Helical Binder Residues on a DUF4406 Domain-Containing Protein from Aeromonas

The target is a DUF4406 domain-containing protein from Aeromonas, and its sequence here may be one domain of the whole protein.

Target sequence: MAKIYIAGPMAGLPNFNRDAFRHEAKRLQSAGHATLASAFLPAFVEPHKREAIIFSVDQVVMLPGWERCPQATAEHALAIKLGKPVILTSIPHEEAA

Starting binder sequence: QPAPSAQLKFFLENIFPAESAKKYAKQFGGNEALMREQFGEQLSDDDVDILVRLIKEVLRAVNDDDEEEVEEIARRARQ

Predicted structure:
């Protein structure tokens, strides 16, 4: 069992991208992992609390499109700096070609 | 009383340390519906029930100005 933080784009997406976060959280939980998704944190959670979570987790998972989200990009950079395993999820659209 | 899941323990370790527990209890107050809306996306109904009870206990301890009880509640929650 691993503790996993899920980061990704939120603003400008349908329903704040919650379906994507929920789907990935369910996948990881079914594999026996504990998850904490950035989209499901209360809005009053302070920025330093988000950074503290990344310090404590075993892995960080990045949802597709995270590169366009300043918050997710910052969280990715922090994970790399701390030497945390960073997993990039595949974009389903690669098959559409 | 069901035991806290690994998922709930992970939440409590990260969002319910004693120093933050007082803020969360004051923000939610006794608003059970708000807590279920906020946490029900990732927690089972049983885990949410446990979290709701914890937040209400912390709120009561805060209202009684009982700092030691707040720390004890947070400690028990994390086991």
């Amino acid at each position: 069992m691993a503790k996993i933080y899920i980061a990704g784009p939120m603003a400008g997406l349908p329903n704040f991208n919650r379906d994507a976060f929920r789907h990935e959280a369910k996948r990881l939980q079914s594999a026996g992992h504990a998850t904490l998704a950035s989209a499901f944190l209360p809005a009053f959670v302070e920025p330093h609390k988000r950074e503290a979570i990344i310090f404590s987790v075993d892995q960080v998972v990045m949802l597709p499109g995270w590169e366009r989200c300043p918050q997710a990009t910052a969280e990715h950079a922090l994970a790399i700096k701390l030497g945390k395993p960073v997993i990039l999820t595949s974009i389903p659209h690669e098959e559409a070609a | 009383q069901p035991a806290p899941s690994a998922q709930l323990k992970f939440f409590l370790e990260n969002i319910f340390p004693a120093e933050s527990a007082k803020k969360y209890a004051k923000q939610f107050g006794g608003n059970e519906a708000l807590m279920r809306e906020q946490f029900g996306e990732q927690l089972s109904d049983d885990d949410v029930d446990i979290l709701v009870r914890l937040i209400k206990e912390v709120l009561r301890a805060v209202n009684d100005d009982d700092e030691e009880e707040v720390e004890e509640i947070a400690r028990r929650a994390r086991q």

Everything below, the structures as well as the judgements of binding, was computed, and no laboratory measurement of affinity stands behind any of it.

The first mutant carried one substitution, Q to R at position 38 in the binder's third helix. It exchanged a neutral, polar side chain for a long, positively charged one. The starting complex had not been modelled with enough certainty to say what Q38 touched. Predicted binding was essentially unchanged, so the starting sequence remained the best design so far. R38 could not be placed reliably against the target either, and the contacts therefore offer no explanation.

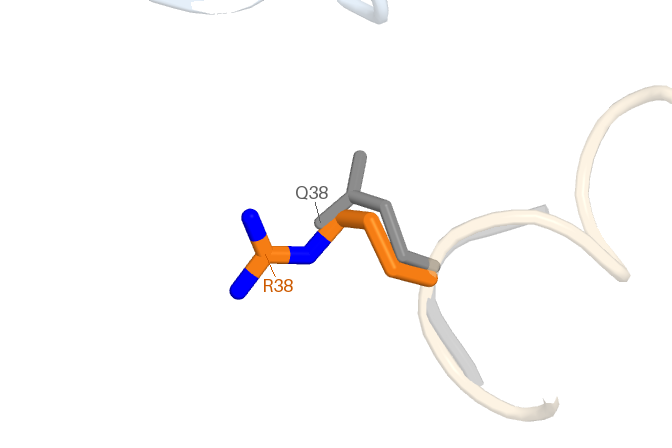
Q to R at position 38, with the old side chain in gray and the new one in orange; no target residue, which would be blue, is close enough to be drawn. Each close-up shows one of several predicted models, with close polar atoms joined by dashes; the description keeps to bonds found in a majority of the models.

The second mutant combined Q to K at position 7 in helix 1 with F to W at position 39 in helix 3. The first substitution added a positive charge, and the second enlarged an aromatic ring system. Neither original residue had a dependable position against the target. Together the substitutions were predicted to be damaging, and neither was kept. Since K7 and W39 were no better defined, the model does not show which one was responsible, or why.

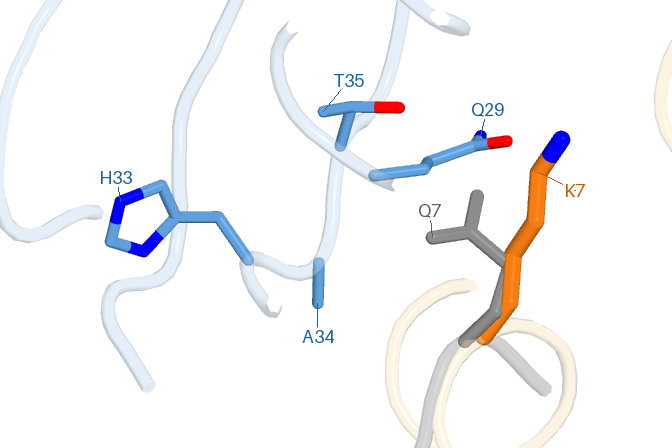
Q to K at position 7, drawn with target residues Q29, H33, A34 and T35.

Next came E to D at position 13 in helix 1, together with E to Q at position 41 in helix 3. The first kept the negative charge on a shorter side chain; the second removed the charge but kept a similar size. Again, the contacts of the original residues were unknown. The pair was predicted to be tolerated, with no real change in binding, and the best design so far stayed as it was. The new side chains also lacked a trustworthy placement, so no reason can be read from them.

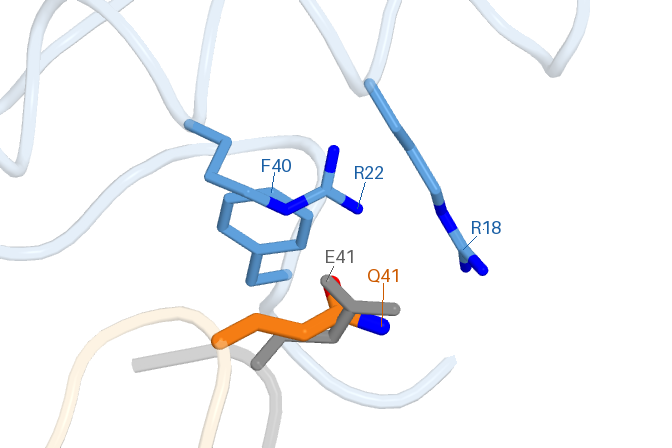
E to Q at position 41, drawn with target residues R18, R22 and F40.

Another mutant joined Y to L at position 24 in helix 2 with Q to E at position 38 in helix 3. A large aromatic side chain gave way to a smaller aliphatic one, and a neutral side chain gave way to an acid. What Y24 and Q38 had touched was still uncertain. Predicted binding improved, and both substitutions were carried forward. L24 now packed against the target's F44, while E38 held no lasting contact. Leucine may suit the hydrophobic surface of F44, but the two changes were not separated.

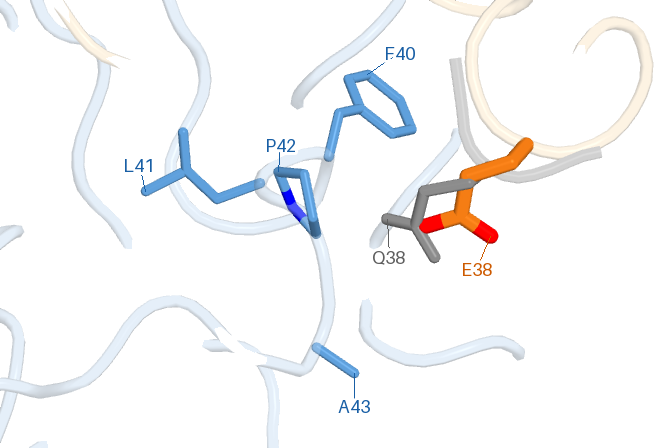
Q to E at position 38, drawn with target residues F40, L41, P42 and A43.

The following mutant paired I to L at position 15 in helix 1 with E to Q at position 41 in helix 3. In the best design so far, I15 packed against the target's P42, while E41 formed a salt bridge with R22 and packed against F40. The combination was predicted to be strongly advantageous, and both substitutions were kept. L15 still packed against P42 and Q41 against F40, but the salt bridge to R22 was gone. Elsewhere, the binder's L24 gained packing on P42 and E38 gained a salt bridge with R18, while S20 lost its packing on F44. The new pairing of E38 with R18 may have helped outweigh the lost one; the share of each substitution is unknown.

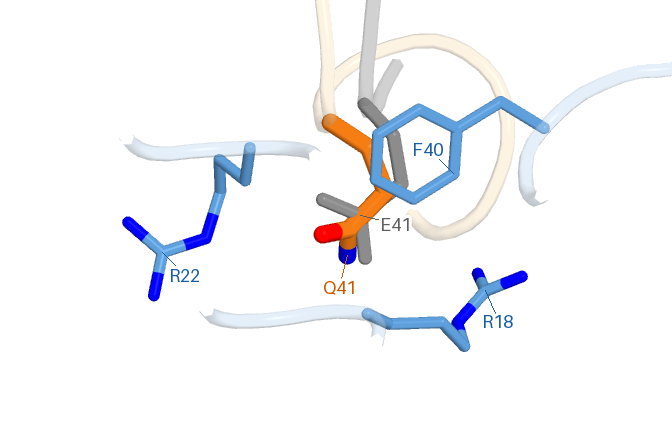
E to Q at position 41, drawn with target residues R18, R22 and F40.

A small enlargement, A to V at position 6 in helix 1, was then tested with K to Q at position 23 in helix 2. A6 had only slight contact with the target's M1 and A34, and K23 lay against F44. Predicted binding was about the same, so neither substitution was carried forward. V6 packed more firmly on M1, and Q23 stayed against F44. The extra hydrophobic contact at the edge apparently brought little overall, although opposing effects of the two changes cannot be excluded.

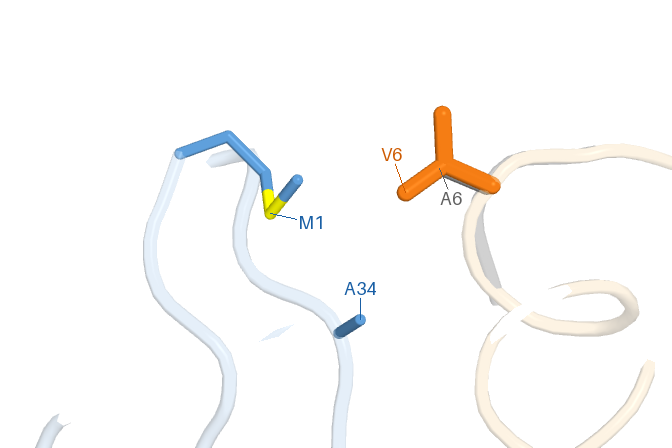
A to V at position 6, drawn with target residues M1 and A34.

A single substitution, E to A at position 38, tested the acid in helix 3 directly. E38 formed a salt bridge with the target's R18. Predicted binding was reduced, and E38 was retained. A38 made no stable contact with the target. Alanine has no charge with which to pair with R18, and that loss is the likely reason.

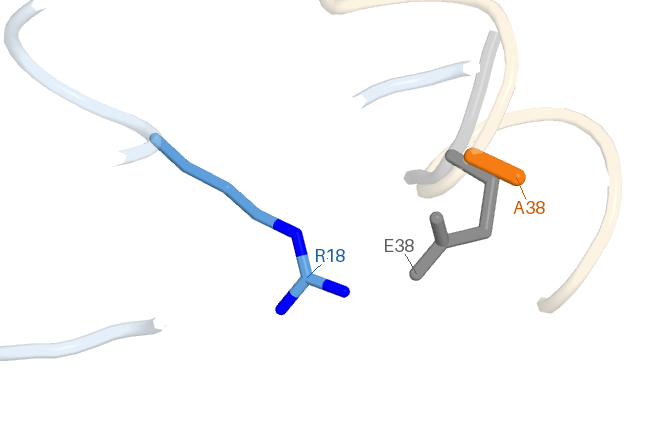
E to A at position 38, drawn with target residue R18.

Position 23 in helix 2 was revisited with K to F alone. The lysine packed against the target's F44, and the substitution offered that ring another aromatic side chain. It was predicted to be severely damaging, and K23 stayed. F23 also packed against F44, so simple contact does not account for the result. A plausible inference is that a bulky, hydrophobic side chain suits this position less well than a polar one.

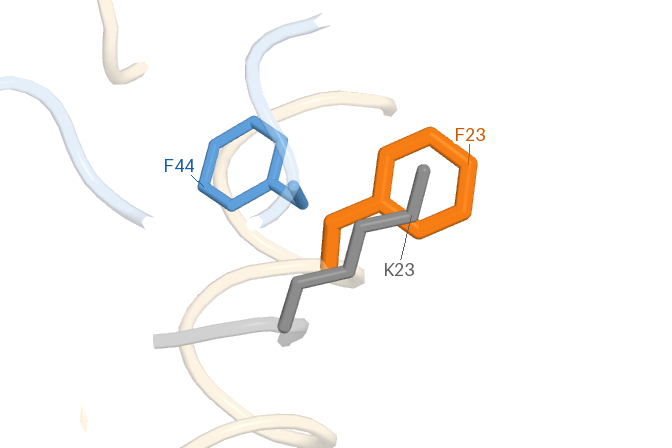
K to F at position 23, drawn with target residue F44.

Two polar residues of helix 2 were then made acidic: S to D at position 20 and Q to E at position 27. S20 only grazed the target's F44, and Q27 lay lightly against P42, A43 and F44. Predicted binding improved, and both acids entered the best design so far. D20 formed a salt bridge with K49, while E27 packed against F44. The attraction between D20 and the positively charged K49 probably contributed, but the gain belongs to the pair.

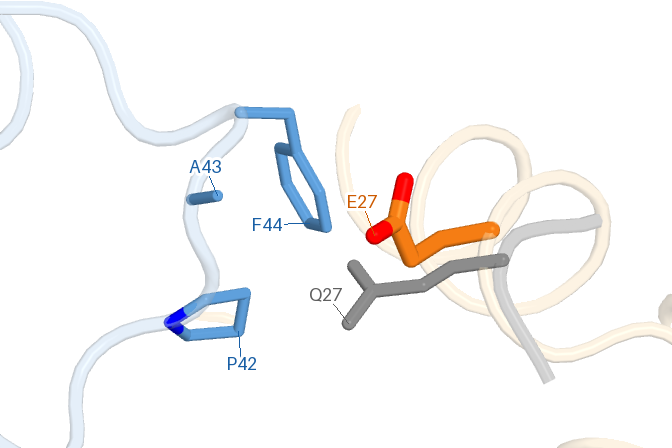
Q to E at position 27, drawn with target residues P42, A43 and F44.

K to E at position 23 was tried by itself, reversing the charge of a helix 2 residue that packed against the target's F44. This substitution was predicted to be advantageous and was carried forward. E23 kept its place against F44. Around it, D20 gained packing on F44, and E27 exchanged its packing on F44 for packing on P42 and a side-chain hydrogen bond to the backbone of A43. The negative charge may suit this region better than the positive one, though the model shows no direct charged partner for E23.

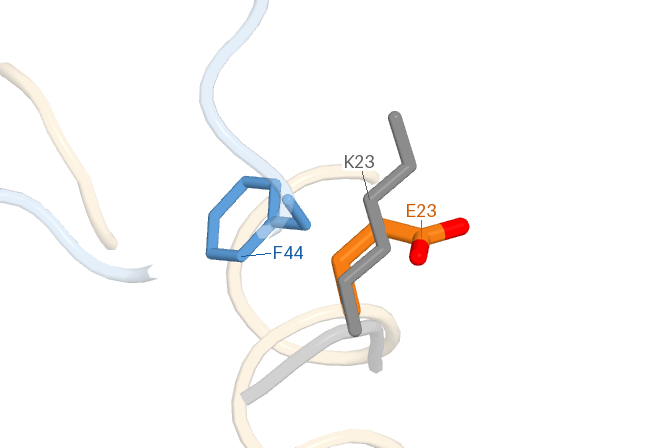
K to E at position 23, drawn with target residue F44.

The next mutant brought together L to M at position 24 in helix 2 and Q to I at position 41 in helix 3. L24 packed against the target's P42 and F44; Q41 hydrogen-bonded to R22 and packed against F40. Predicted binding was greatly reduced, and both original residues were kept. M24 retained F44 but not P42, and I41 packed on R22 and F40 without the hydrogen bond. D20 also lost its packing on F44, and E27 lost its contacts with P42 and the backbone of A43. Isoleucine's inability to hydrogen-bond through its side chain may be part of the cause, but the two effects are not separated.

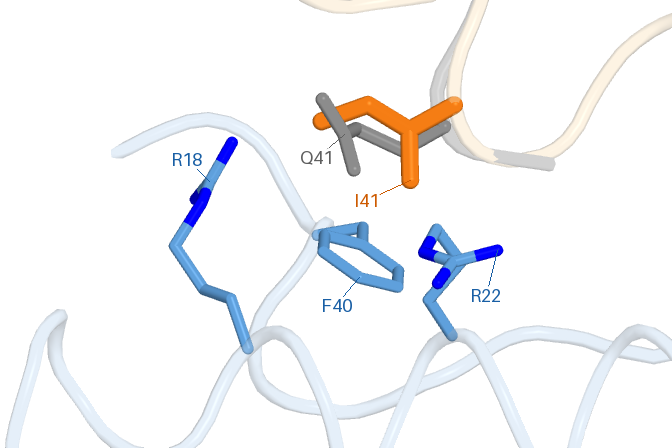
Q to I at position 41, drawn with target residues R18, R22 and F40.

Both helix 2 acids were then made hydrophobic, with D to L at position 20 and E to L at position 27. D20 packed against the target's F44 and formed a salt bridge with K49. E27 packed against P42 and A43, and its side chain hydrogen-bonded to the backbone of A43 and F44. The pair was predicted to be severely damaging and was not adopted. L20 merely packed on K49, and L27 packed on F44. Binder residue L15 gained contact with L41, while Q42 lost packing on L36. Leucine cannot replace the charge or hydrogen bonding of these acids, which likely explains much of the decline.

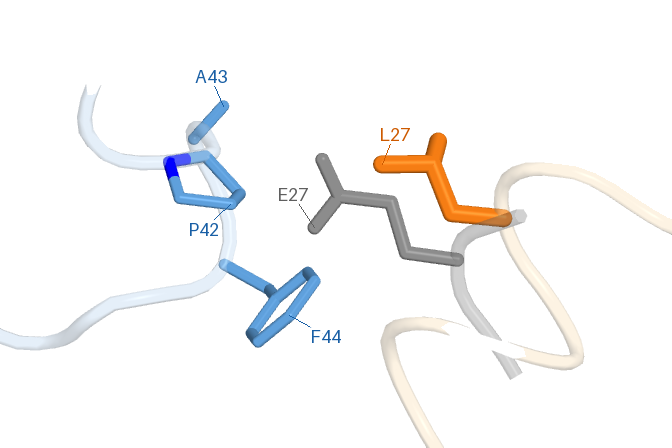
E to L at position 27, drawn with target residues P42, A43 and F44.

L to I at position 15 in helix 1 was next combined with Q to F at position 42 in helix 3. L15 lay lightly against the target's L36, L41, P42, F44, V45 and K49. Q42 packed against L36, A37 and F40; its backbone hydrogen-bonded to Q29, and its side chain to T35 and the backbone of A37. A large drop in binding was predicted, and the best design so far was unchanged. I15 packed on L41 and P42. F42 kept F40 and the backbone bond to Q29, but lost the rest. Q7 gained a hydrogen bond to Q29 and F11 packed on L36, while N14 lost S56 and E27 lost P42 and the backbone of A43. Phenylalanine's lack of a polar side-chain group is a likely contributor, alongside any effect at position 15.

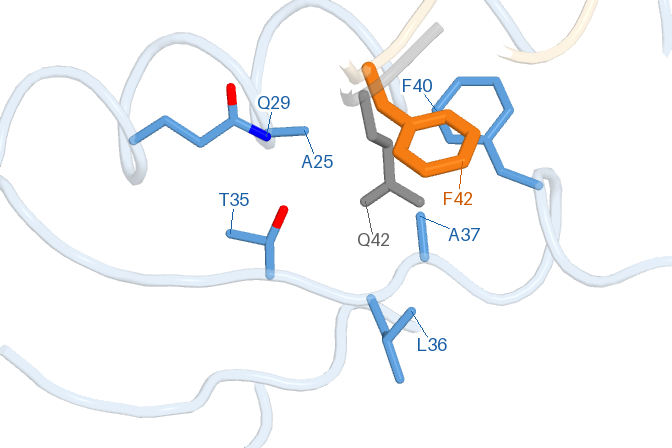
Q to F at position 42, drawn with target residues A25, Q29, T35, L36, A37 and F40.

F to M at position 11 in helix 1 replaced a rigid aromatic side chain with a flexible one. F11 had only marginal contact with the target's L36. This lone substitution was predicted to be damaging, so F11 was retained. M11 packed more closely on L36, but the binder's Q42 lost packing on L36 and A37. The local gain may have come at the expense of that neighboring contact.

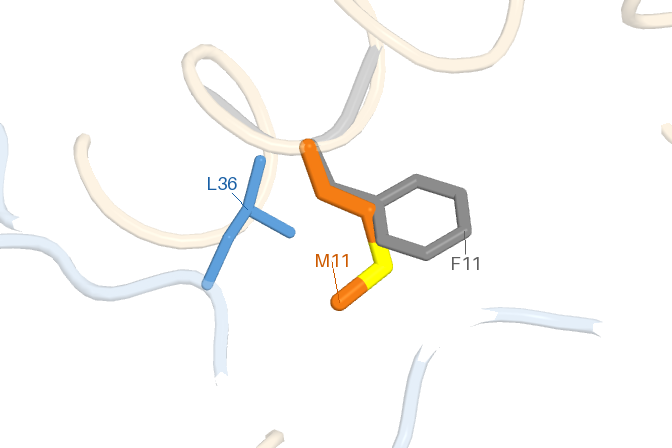
F to M at position 11, drawn with target residue L36.

A subtler change, L to I at position 24 in helix 2, was made alone. L24 packed against the target's P42 and F44, and isoleucine has the same size but branches differently. Predicted binding was nevertheless greatly reduced, and L24 stayed. I24 still packed on P42 and F44, and F11 even gained contact with L36. The contacts do not explain the decline; a poorer fit of the differently branched side chain is one possibility.

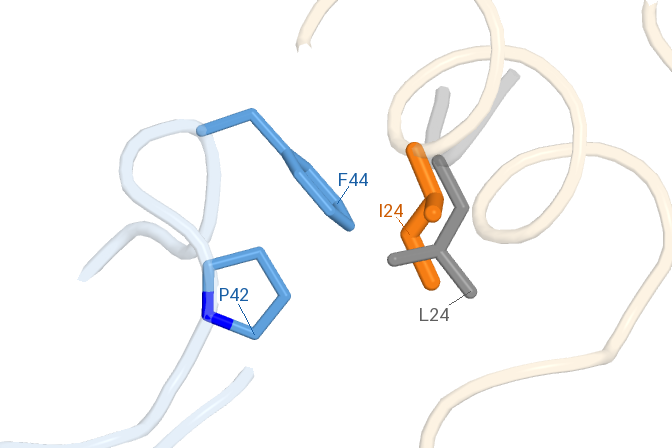
L to I at position 24, drawn with target residues P42 and F44.

N to L at position 14 in helix 1 was joined by Q to N at position 41 in helix 3. N14 packed against the target's L36 and I53, with a backbone hydrogen bond to K49 and a side-chain hydrogen bond to S56. Q41 hydrogen-bonded to R22 and packed on F40. Together these substitutions were predicted to be severely damaging, and neither was adopted. L14 kept everything except the bond to S56. N41 kept F40 but lost R22, and Q42 lost its hydrogen bond to T35. The missing polar contacts probably mattered: leucine has no polar side-chain group, and asparagine is shorter than glutamine.

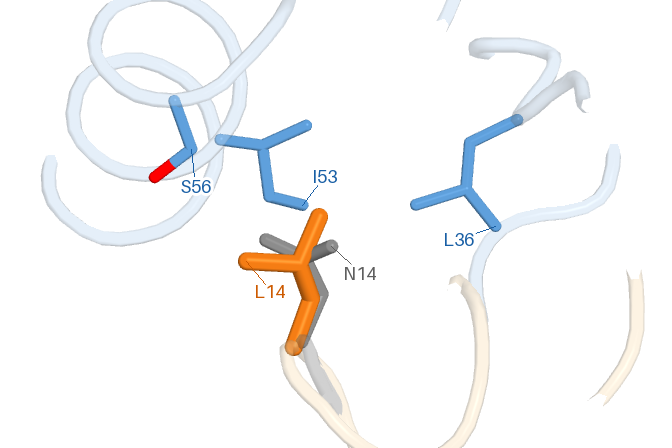
N to L at position 14, drawn with target residues L36, I53 and S56.

Another mutant combined F to V at position 11 in helix 1 with D to F at position 20 in helix 2. F11 touched the target's L36 only lightly, whereas D20 packed on F44 and formed a salt bridge with K49. Predicted binding fell sharply, and the best design so far remained in place. V11 still made slight contact with L36. F20 packed on F44 and K49 without the salt bridge, while E27 lost its contacts with P42 and A43, including the backbone hydrogen bond. L15 gained packing on L41. Loss of the charge at position 20 is a likely factor, although position 11 changed too.

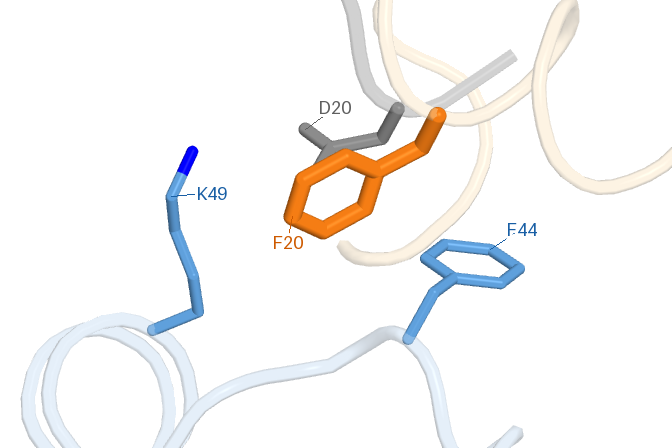
D to F at position 20, drawn with target residues F44 and K49.

E to V at position 23 in helix 2 was then paired with Q to R at position 42 in helix 3. E23 packed against the target's F44. Q42 packed on L36, A37 and F40, with hydrogen bonds from its backbone to Q29 and from its side chain to T35 and the backbone of A37. The combination was predicted to be severely damaging, and both original residues were kept. Neither V23 nor R42 could be placed with confidence. Arginine's greater size and positive charge may have disturbed the site around Q42, but without a clear model this remains tentative.

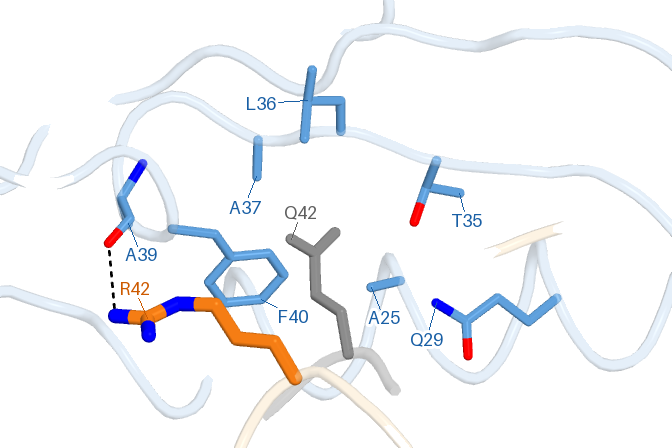
Q to R at position 42, drawn with target residues A25, Q29, T35, L36, A37, A39 and F40.

A further mutant changed two helix 3 residues, E to L at position 38 and Q to E at position 42. E38 formed a salt bridge with the target's R18, and Q42 had the same packing and hydrogen bonds as before. Predicted binding was roughly unchanged, and neither substitution was carried forward. L38 packed on F40 instead of pairing with R18. E42 packed on A25, T35, L36, A37 and F40; its backbone hydrogen-bonded to K26 and Q29, and its side chain to T35 and the backbone of L36 and A37. F11 gained L36 and F39 gained P42, but N14 lost S56, D20 lost F44 and L24 lost P42. Glutamate can still hydrogen-bond at position 42, which may have offset losses elsewhere.

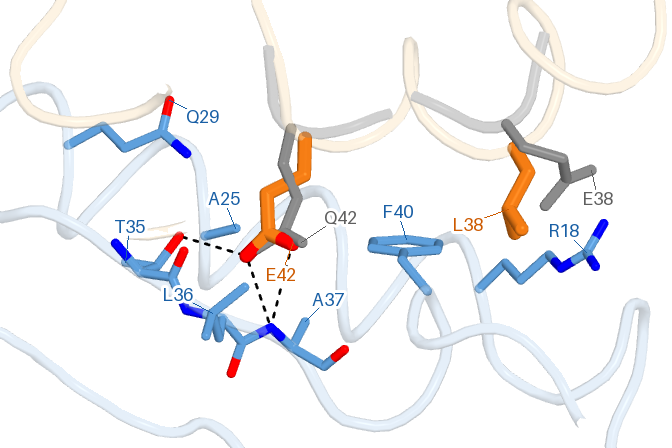
E to L at position 38 and Q to E at position 42, drawn with target residues R18, A25, Q29, T35, L36, A37 and F40.

The best design overall was the one completed by K to E at position 23. Relative to the start it carried L15, D20, E23, L24, E27, E38 and Q41, and its predicted binding was far better.

Final binder sequence: QPAPSAQLKFFLENLFPAEDAKELAKEFGGNEALMREEFGQQLSDDDVDILVRLIKEVLRAVNDDDEEEVEEIARRARQ

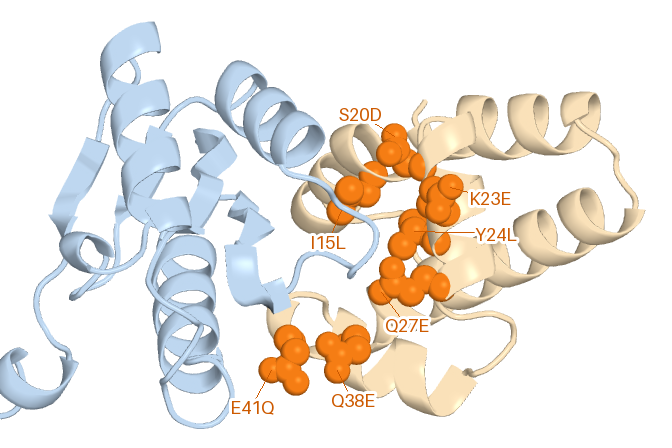
The whole final complex, with the target in pale blue, the binder in pale orange, and the side chains that differ from the start as orange spheres.

The predictions favor a binder that matches both the hydrophobic and the charged parts of this target. In helix 2, leucine at position 24 suited P42 and F44: isoleucine alone was predicted to be much worse, and methionine fared badly in a pair. Position 23, against F44, favored glutamate over lysine and strongly disfavored phenylalanine; valine also failed, but alongside a change at position 42. Acids at positions 20 and 27 are worth keeping, the first for K49 and the second for the backbone of A43 and F44. Their hydrophobic replacements did poorly, though always in combinations.

In helix 3, glutamate at position 38 is favored for pairing with R18. Alanine alone weakened predicted binding, while leucine was tolerated only alongside glutamate at position 42. Position 41 appears to want glutamine, which can reach R22 and pack on F40; isoleucine and asparagine accompanied large declines, each with a second change. Position 42 needs a side chain that can hydrogen-bond to T35 and the backbone of A37. Glutamine served well and glutamate was tolerated in its pair, whereas phenylalanine and arginine are best avoided.

Helix 1 supplies the remaining support. Leucine at position 15 and asparagine at position 14 are sensible choices, though neither was tested alone. Phenylalanine at position 11 is favored over methionine despite its slight contact. In the final model, F10 also packed on K3, A34, T35, L36 and V57, E13 paired with K3, and Q7 packed on Q29 and hydrogen-bonded through its side chain to the backbone of T35. Keeping these residues is reasonable, but F10 was never varied and the others were changed only in pairs. Above all, the predictions warn against adding hydrophobic bulk where a polar or charged contact already serves, even when the new side chain still touches the target.